Designing an antibody against a gammaproteobacterial ferredoxin

How does an antibody grip a surface crowded with both kinds of charge? This mostly helical site on a ferredoxin from Gammaproteobacteria mixes arginines with aspartates and glutamates, with a few alanines and isoleucines among them. Covering charged groups strips away their water, a cost that new interactions must repay.

Target sequence: MTHHSAEHRSPEMNECIDNCTRCHAICLETISYCLSKGGKHAEPSHIALMSVCADICATSADAMLRGAEVHQYTCGACAEVCRKCADHCASMGEDAEMQRCADICRRCADTCARMAA

Starting antibody Fv: VH: DVKLQESGGGSVKLGGSLKLSCVVSGFTFSGSVMSWVRQTPEKRLELVAVINPNGDSTYYPDNVKGRFTISRDNAENTLYLQMSSLKSEDTALYYCARRRNGRLEIDYWGQGTSVTVSS VL: DIQLTQSPASLAVSLGQRATISCRASQSVTNTVENYLHWYQHKPGQPPKLLIKYASELQSGVPARFSGSGSGTDFTLNIHPVEEEDTATYYCQHVYSNPRTFGGGTKLEIK

A model of the two together, with the target as the first chain:
């Protein structure tokens, strides 16, 4: 039985796993930043969106790492959530933390969309 | 194909004003973050203005803040840079630059328009 | 502000050899998950062109002879083998924070 490791997955899937892992981490760090900054950054709907984004990214990476036959569904959800999260973070202004979060969310959305196709 | 076409450059006296334009095609302008980047005679590159897709958020480095105004007309696919109180260090080749909303890398540049500030 | 220092300022490399260009940041441009350092190529008479994103990720359509490496404060662009069309000035840029500054440029000539 061949196990599922980086050498046996396509480079495209490995890129998607990396982006999901990075997006998960950055979303969690950015939530802390937003809560300390307050105001519009701490709006409940914004924090909820980032929280769901972090969770779906972790779930999507896990599904691909395990070789589960459900990654098309989890990546599909991840792509849509990350797209919305990237758009919202980008709209919050030019502060570096929001822009770095938007960047990885957009990259994750793009790679997840390809994996869900 | 993607095209960014700058215009409006020229010679101007110290303390003068100049407005640059950039007409774009080949991508969704209203979904892009647009920037002006200049190349000095010493060949250094400097980001001088950034504007978000809706035009309601901008960024300027300290050395041009208060003197430069970036704006956009999404209906006309045109980016602008209004420069005032021009100094000799503003002499440069000015590039129109695009990045996708939410991304950090500049993926398209124009050919540039030349601005010369003389005494 | 984060300053980027490129070295050398210029170099001449024989066709087919290796060109190595360094970019050093005054502060780290790396967080726990990413390097926020890009490389651009600027050929005379052409617009600048994105080569490498995030220190090591090759932009689509860029030949595999270009590669990037590094993290933190020290970054390298390698060109191997060097071809005549690679005559250009190469710039690094950090996008970690504002202002998103560029290196001073490195002019590559093929001798």
């Amino acid at each position: 039985m061949t196990h599922h490791s980086a050498e046996h997955r396509s480079p495209e899937m490995n890129e998607c796993i990396d982006n999901c892992t990075r997006c998960h981490a950055i979303c969690l760090e950015t939530i802390s930043y937003c809560l300390s900054k307050g105001g519009k950054h701490a709006e409940p709907s914004h924090i909820a969106l980032m929280s769901v984004c972090a969770d779906i990214c972790a779930t999507s990476a896990d599904a691909m790492l395990r070789g589960a036959e459900v990654h098309q569904y989890t990546c599909g959800a991840c792509a849509e959530v990350c797209r919305k999260c990237a758009d919202h973070c980008a709209s919050m202004g030019e502060d570096a933390e929001m822009q770095r979060c938007a960047d990885i969310c957009r990259r994750c959305a793009d790679t997840c969309a390809r994996m869900a196709a | 194909d993607v095209k960014l076409q700058e215009s409006g450059g020229g010679s101007v006296k110290l303390g003068g004003s100049l407005k640059l334009s950039c007409v774009v095609s080949g991508f969704t302008f209203s979904g892009s973050v647009m920037s002006w980047v200049r190349q000095t005679p010493e060949k250094r590159l400097e980001l001088v203005a950034v504007i978000n897709p809706n035009g309601d958020s901008t960024y300027y480095p300290d050395n041009v803040k208060g003197r430069f105004t970036i704006s956009r007309d999404n209906a006309e696919n045109t980016l602008y840079l209004q420069m005032s109180s021009l100094k000799s260090e503003d002499t440069a080749l000015y590039y129109c630059a695009r990045r996708r909303n939410g991304r950090l890398e500049i993926d398209y540049w124009g050919q540039g328009t030349s601005v010369t500030v003389s005494s | 502000d984060i300053q980027l220092t490129q070295s050398p300022a210029s170099l001449a490399v024989s066709l087919g050899q290796r060109a190595t260009i360094s970019c050093r940041a005054s502060q780290s441009v790396t967080n726990t998950v990413e390097n926020y350092l890009h490389w651009y190529q600027h050929k005379p008479g052409q617009p600048p062109k994105l080569l490498i994103k995030y220190a090591s990720e090759l932009q689509s359509g860029v030949p595999a002879r270009f590669s990037g490496s590094g993290s933190g404060t020290d970054f390298t662009l390698n060109i191997h083998p060097v071809e005549e069309e690679d005559t250009a000035t190469y710039y690094c840029q950090h996008v970690y924070s504002n202002p998103r500054t560029f290196g001073g440029g490195t002019k590559l000539e093929i001798k």

The structures and binding outcomes here are all computer predictions, not measurements. Binder residues are labelled HC (heavy chain) or LC (light chain), and unlabelled residues belong to the target. Numbering is sequential along each chain. Each step edits the running best, initially the starting design.

Q: HC Leu104 rests against Arg100 and Asp103, and its backbone hydrogen-bonds to Asp103. LC Tyr54 touches Asp103 and Arg107, while LC Glu57 lies near the like-charged Glu15. Would HC L104N + LC Y54W + LC E57D be a gain or a loss for binding?

A: A large predicted loss. The model finds no reliable binding position, and the three edits' effects cannot be separated here.

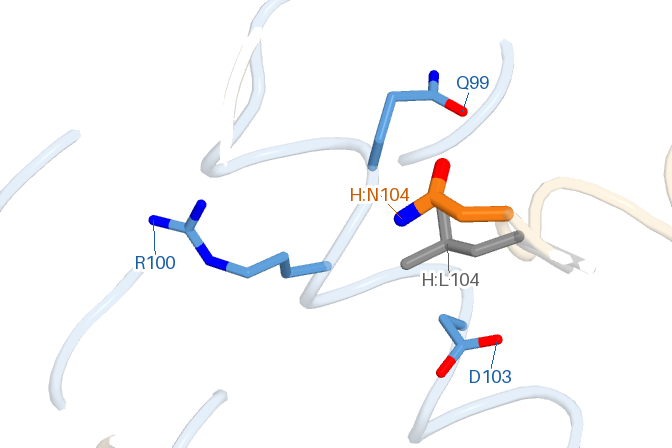
HC L104N is overlaid on the earlier pose, with the old side chain gray, the new one orange, and target Gln99, Arg100 and Asp103 blue. Dashes in these pictures mark polar contacts in a single prediction; only those that persist from model to model count as bonds in the text.

Q: What would you expect from HC L104N alone, replacing the leucine against Arg100 and Asp103?

A: Expect much weaker binding. No trustworthy complex emerges. Asparagine is similar in size but polar, so the leucine probably supplies nonpolar packing against the carbon stems of these charged residues.

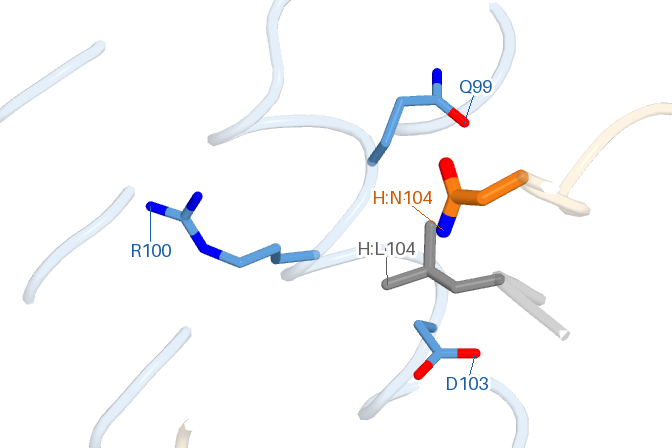
HC L104N is shown with target Gln99, Arg100 and Asp103.

Q: LC Tyr54 hydrogen-bonds to Asp103 and lies against both it and Arg107. If LC Y54D were the only difference, would binding remain the same?

A: No, it is predicted to fall sharply, leaving the pose uncertain. Aspartate likely gives up the ring's packing while repelling Asp103.

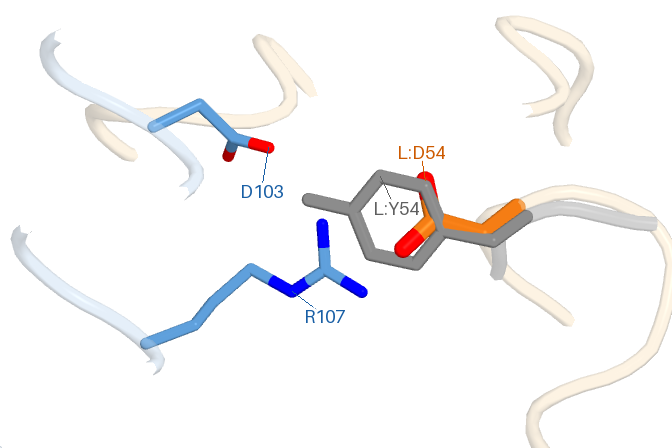
LC Y54D is overlaid on the earlier pose beside target Asp103 and Arg107.

Q: LC Glu34, in CDR-L1, forms salt bridges with Arg22 and Arg107. Would LC E34K be a gain or a loss?

A: A large computed loss, with no dependable placement. Reversing the charge presumably turns attraction to both arginines into repulsion.

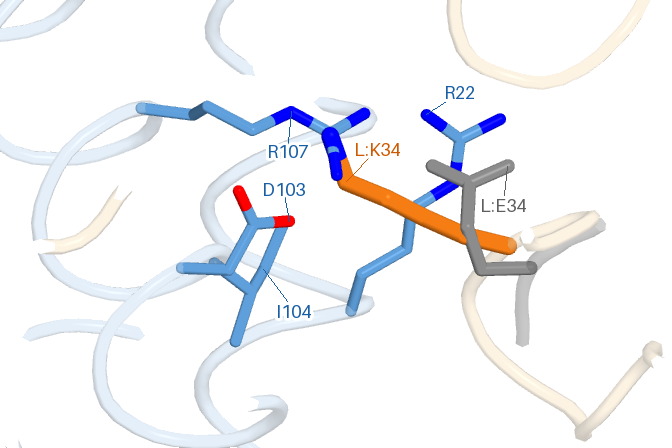
LC E34K is overlaid on the earlier pose beside target Arg22, Asp103, Ile104 and Arg107.

Q: LC Tyr96, in CDR-L3, leans on Arg100 and hydrogen-bonds to it through the backbone. What would you expect from LC Y96F?

A: Expect roughly unchanged binding. Phenylalanine keeps both contacts, suggesting that the hydroxyl is dispensable. The edit is not carried forward.

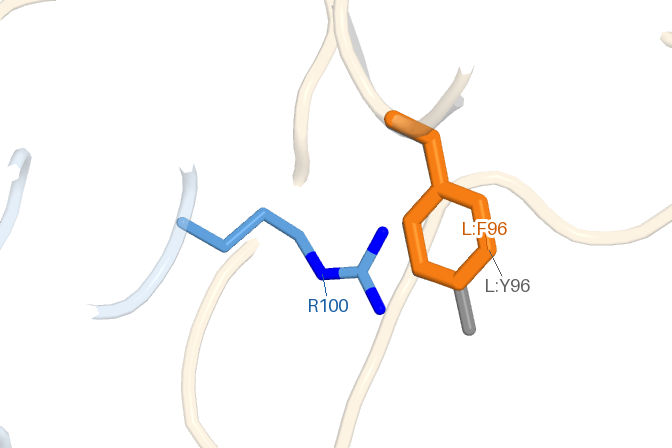
LC Y96F is shown with target Arg100.

Q: HC Val50 grazes Glu94, LC Glu34 pairs with Arg22 and Arg107, and LC Tyr36 rests on Arg100. With HC V50P + LC E34A + LC Y36N, would binding remain the same?

A: No, predicted binding drops steeply, and the complex is unresolved. Lost salt bridges and aromatic packing are plausible causes, though neither is isolated.

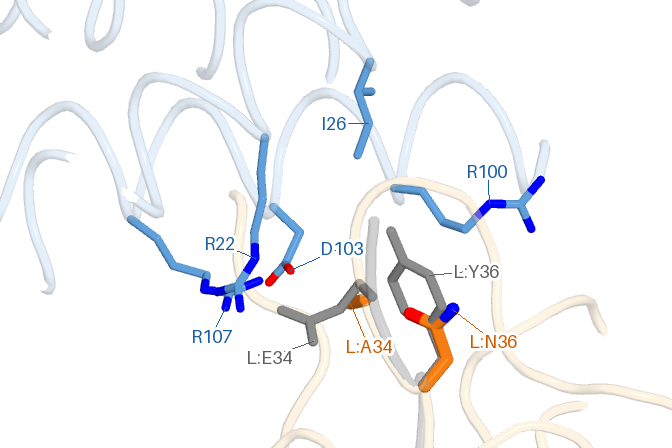
LC E34A + LC Y36N is overlaid on the earlier pose beside target Arg22, Ile26, Arg100, Asp103 and Arg107.

Q: Would HC V50P alone, replacing the CDR-H2 valine that brushes Glu94, be a gain or a loss?

A: A predicted gain, and it joins the running best. Proline makes no lasting target contact, but LC Val33 now reaches Ala25. The benefit may come indirectly, through loop shape.

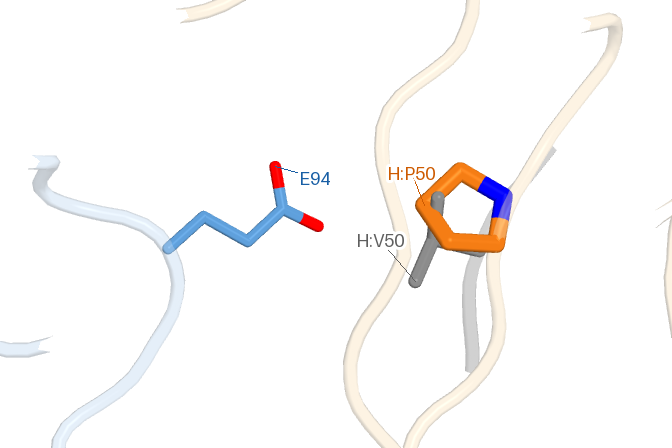
HC V50P is shown with target Glu94.

Q: LC Tyr36, in CDR-L1, lies against Arg100. What would you expect from LC Y36R?

A: Expect far weaker binding. The model cannot place this variant securely. The edit probably trades useful aromatic packing for repulsion from Arg100.

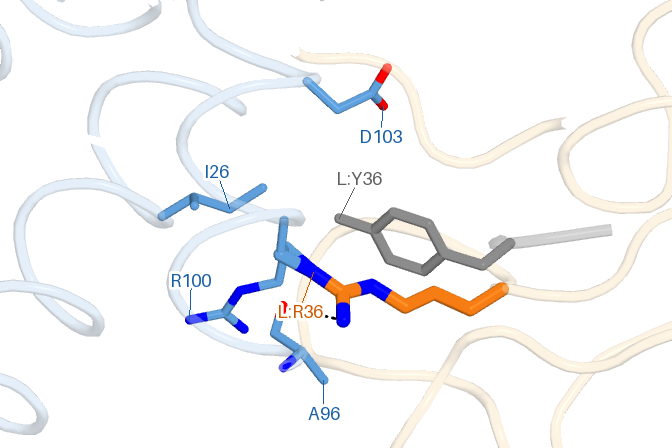
LC Y36R is shown with target Ile26, Ala96, Arg100 and Asp103.

Q: If LC Y54L replaced the CDR-L2 tyrosine that contacts Asp103 and Arg107, would binding remain the same?

A: No, a large decrease is predicted, without a reliable pose. Since both leucine and aspartate fare badly, the position seems to need tyrosine's ring, its hydroxyl, or both.

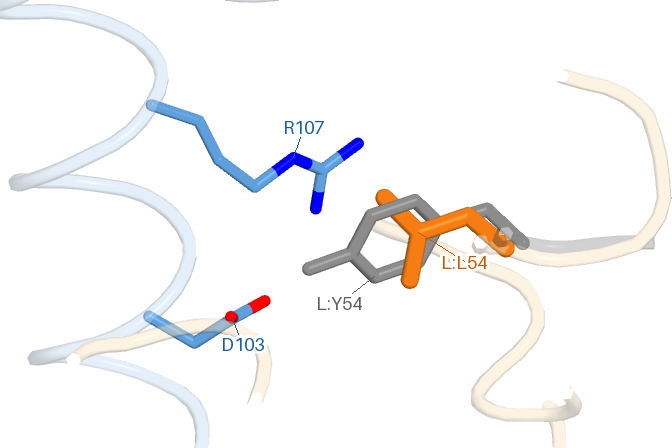
LC Y54L is overlaid on the earlier pose beside target Asp103 and Arg107.

Q: HC Gly102 shares a backbone-to-backbone hydrogen bond with Asp103. LC Val33 touches Arg22, Ala25 and Ile26, with a bond from its backbone to Arg22, and LC Asn98 hydrogen-bonds to the Glu94 backbone. Would HC G102S + LC V33P + LC N98Y be a gain or a loss?

A: A large modelled loss, with no settled complex. Each edit could disturb a hydrogen bond, so none can be singled out.

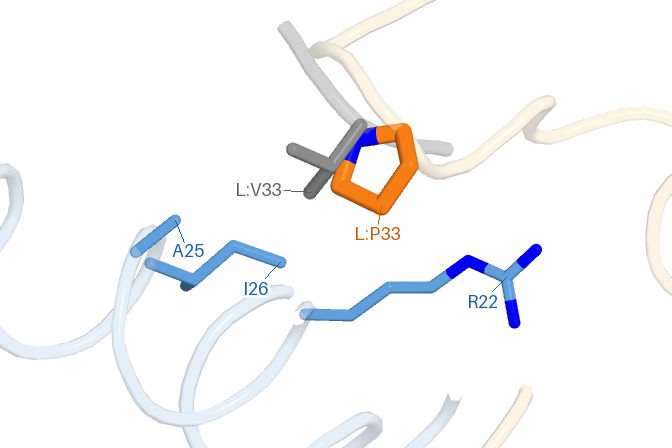
LC V33P is overlaid on the earlier pose beside target Arg22, Ala25 and Ile26.

Q: What would you expect from LC N98G, at the CDR-L3 asparagine that bonds to the Glu94 backbone?

A: Expect much weaker binding. The pose becomes uncertain, perhaps because glycine both removes that bond and loosens the loop.

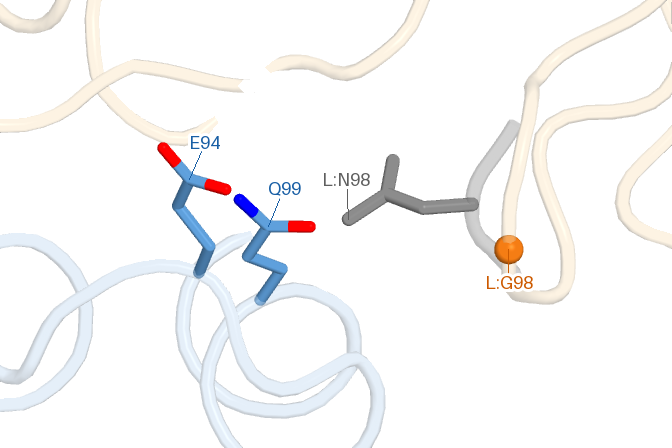
LC N98G is overlaid on the earlier pose beside target Glu94 and Gln99.

Q: HC Asn101, in CDR-H3, hydrogen-bonds through its backbone to Arg106. If HC N101T were the only difference from the running best, would binding remain the same?

A: No, it is predicted to decrease. The bond survives, but LC Val33 loses touch with Ala25. Threonine branches close to the backbone, which may shift the loop and the antibody's seating.

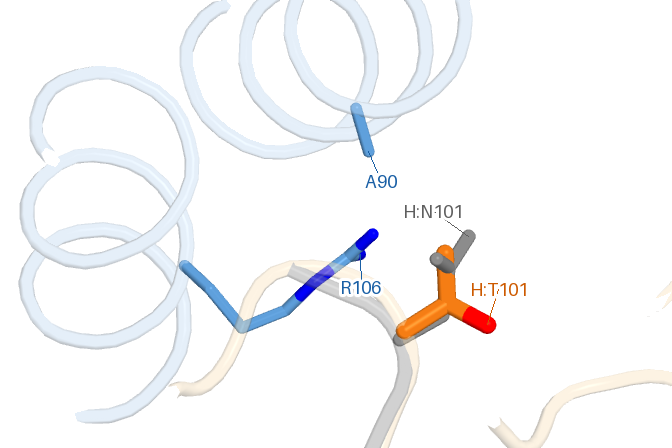
HC N101T is shown with target Ala90 and Arg106.

Q: HC Gly102 and HC Leu104 both hold Asp103, the leucine also touches Arg100, and LC Glu57 sits near Glu15. Would HC G102L + HC L104R + LC E57K be a gain or a loss?

A: A large predicted loss, with no credible placement. Crowding at the glycine or a positive charge beside Arg100 could be responsible, but the effects are entangled.

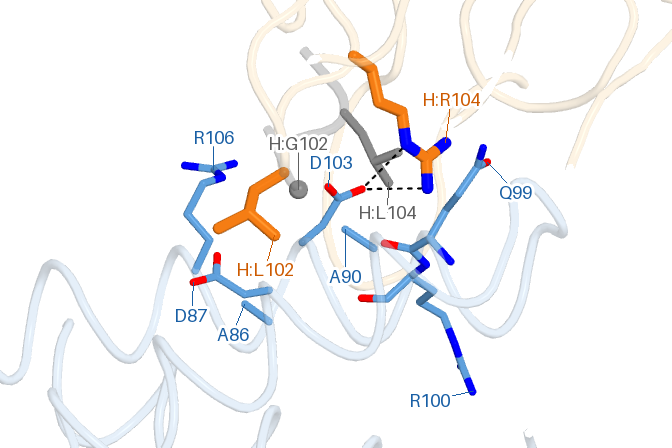
HC G102L + HC L104R is shown with target residues including Gln99, Arg100, Asp103 and Arg106.

Q: HC Ser57, in CDR-H2, only skims Gly93 and Glu94. What would you expect from HC S57Q?

A: Expect about the same binding, so the edit is not kept. Glutamine hydrogen-bonds to the backbones of Ser91 and Gly93, but this may only repay the cost of desolvating and ordering a flexible side chain.

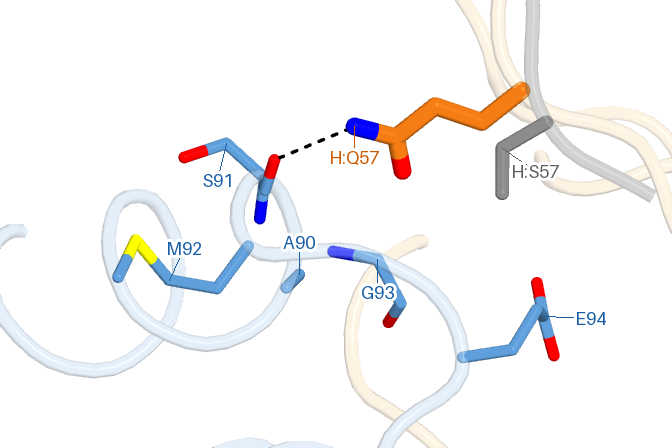
HC S57Q is shown with target Ala90, Ser91, Met92, Gly93 and Glu94.

Q: If HC N101Y replaced the asparagine whose backbone bonds to Arg106, would binding remain the same?

A: No, it is predicted to increase, and the edit enters the running best. Tyrosine keeps the bond and adds contact with Ala90. Its ring likely reaches surface that asparagine and threonine cannot.

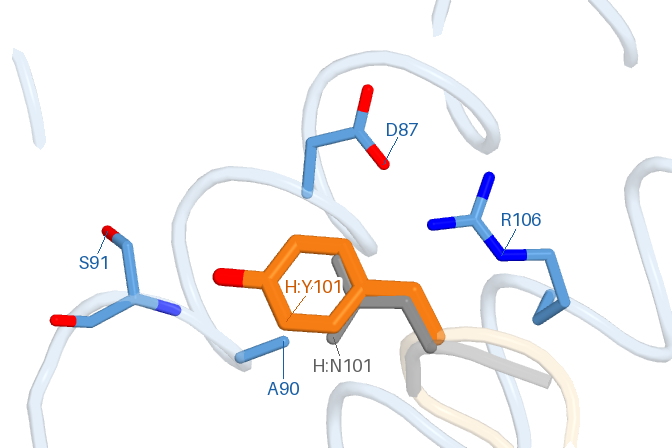
HC N101Y is shown with target Asp87, Ala90, Ser91 and Arg106.

Q: LC Tyr36 rests on Arg100, while HC Phe29 and LC Ser56 have no consistent target contact. Would HC F29I + LC Y36W + LC S56K be a gain or a loss?

A: A predicted gain, and all three are kept. Tryptophan spans Arg100, Asp103 and Ile104, while the other two positions still lack stable contacts. Elsewhere, HC Arg103 settles against Asp103, HC Leu104 trades Arg100 for Gln99, and LC Asn98 gains a hydrogen bond to Glu94. The broader ring is a plausible contributor, but it is not tested alone.

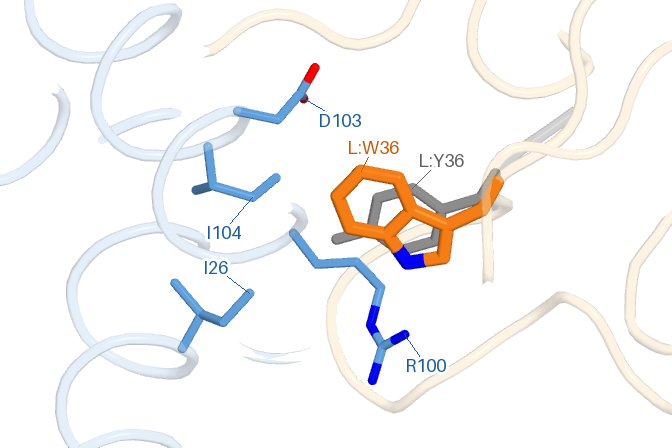
LC Y36W is shown with target Ile26, Arg100, Asp103 and Ile104.

The overall best design carries HC F29I + HC V50P + HC N101Y + LC Y36W + LC S56K. It is predicted to bind far better than the start, and its interface is modelled with confidence.

Final sequence: VH: DVKLQESGGGSVKLGGSLKLSCVVSGFTISGSVMSWVRQTPEKRLELVAPINPNGDSTYYPDNVKGRFTISRDNAENTLYLQMSSLKSEDTALYYCARRRYGRLEIDYWGQGTSVTVSS VL: DIQLTQSPASLAVSLGQRATISCRASQSVTNTVENWLHWYQHKPGQPPKLLIKYAKELQSGVPARFSGSGSGTDFTLNIHPVEEEDTATYYCQHVYSNPRTFGGGTKLEIK

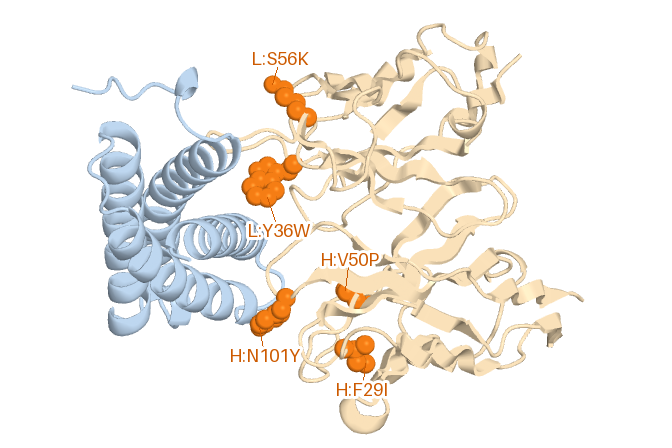
The final complex shows the target in pale blue and the binder in pale orange, with side chains that differ from the start as orange spheres.

What does this target want from a binder? The predictions favor an interface centred on Asp103, held by the backbone of HC Gly102, a salt bridge from HC Arg103, nonpolar HC Leu104 and the hydrogen-bonding aromatic LC Tyr54. On the flanks, they favor acidic LC Glu34 facing Arg22 and Arg107, and the amide of LC Asn98 beside Glu94.

They also favor aromatic rings against the helices: tyrosine at HC 101, tyrosine or phenylalanine at LC 96, and tyrosine or perhaps better tryptophan at LC 36. Proline at HC 50 appears to help indirectly.

The predictions discourage positive charge at LC 34 or LC 36, polar replacements for HC Leu104, threonine at HC 101, and removing the ring of LC Tyr54 or the side chain of LC Asn98. Extra hydrogen bonds at the rim, as at HC 57, need not improve predicted binding.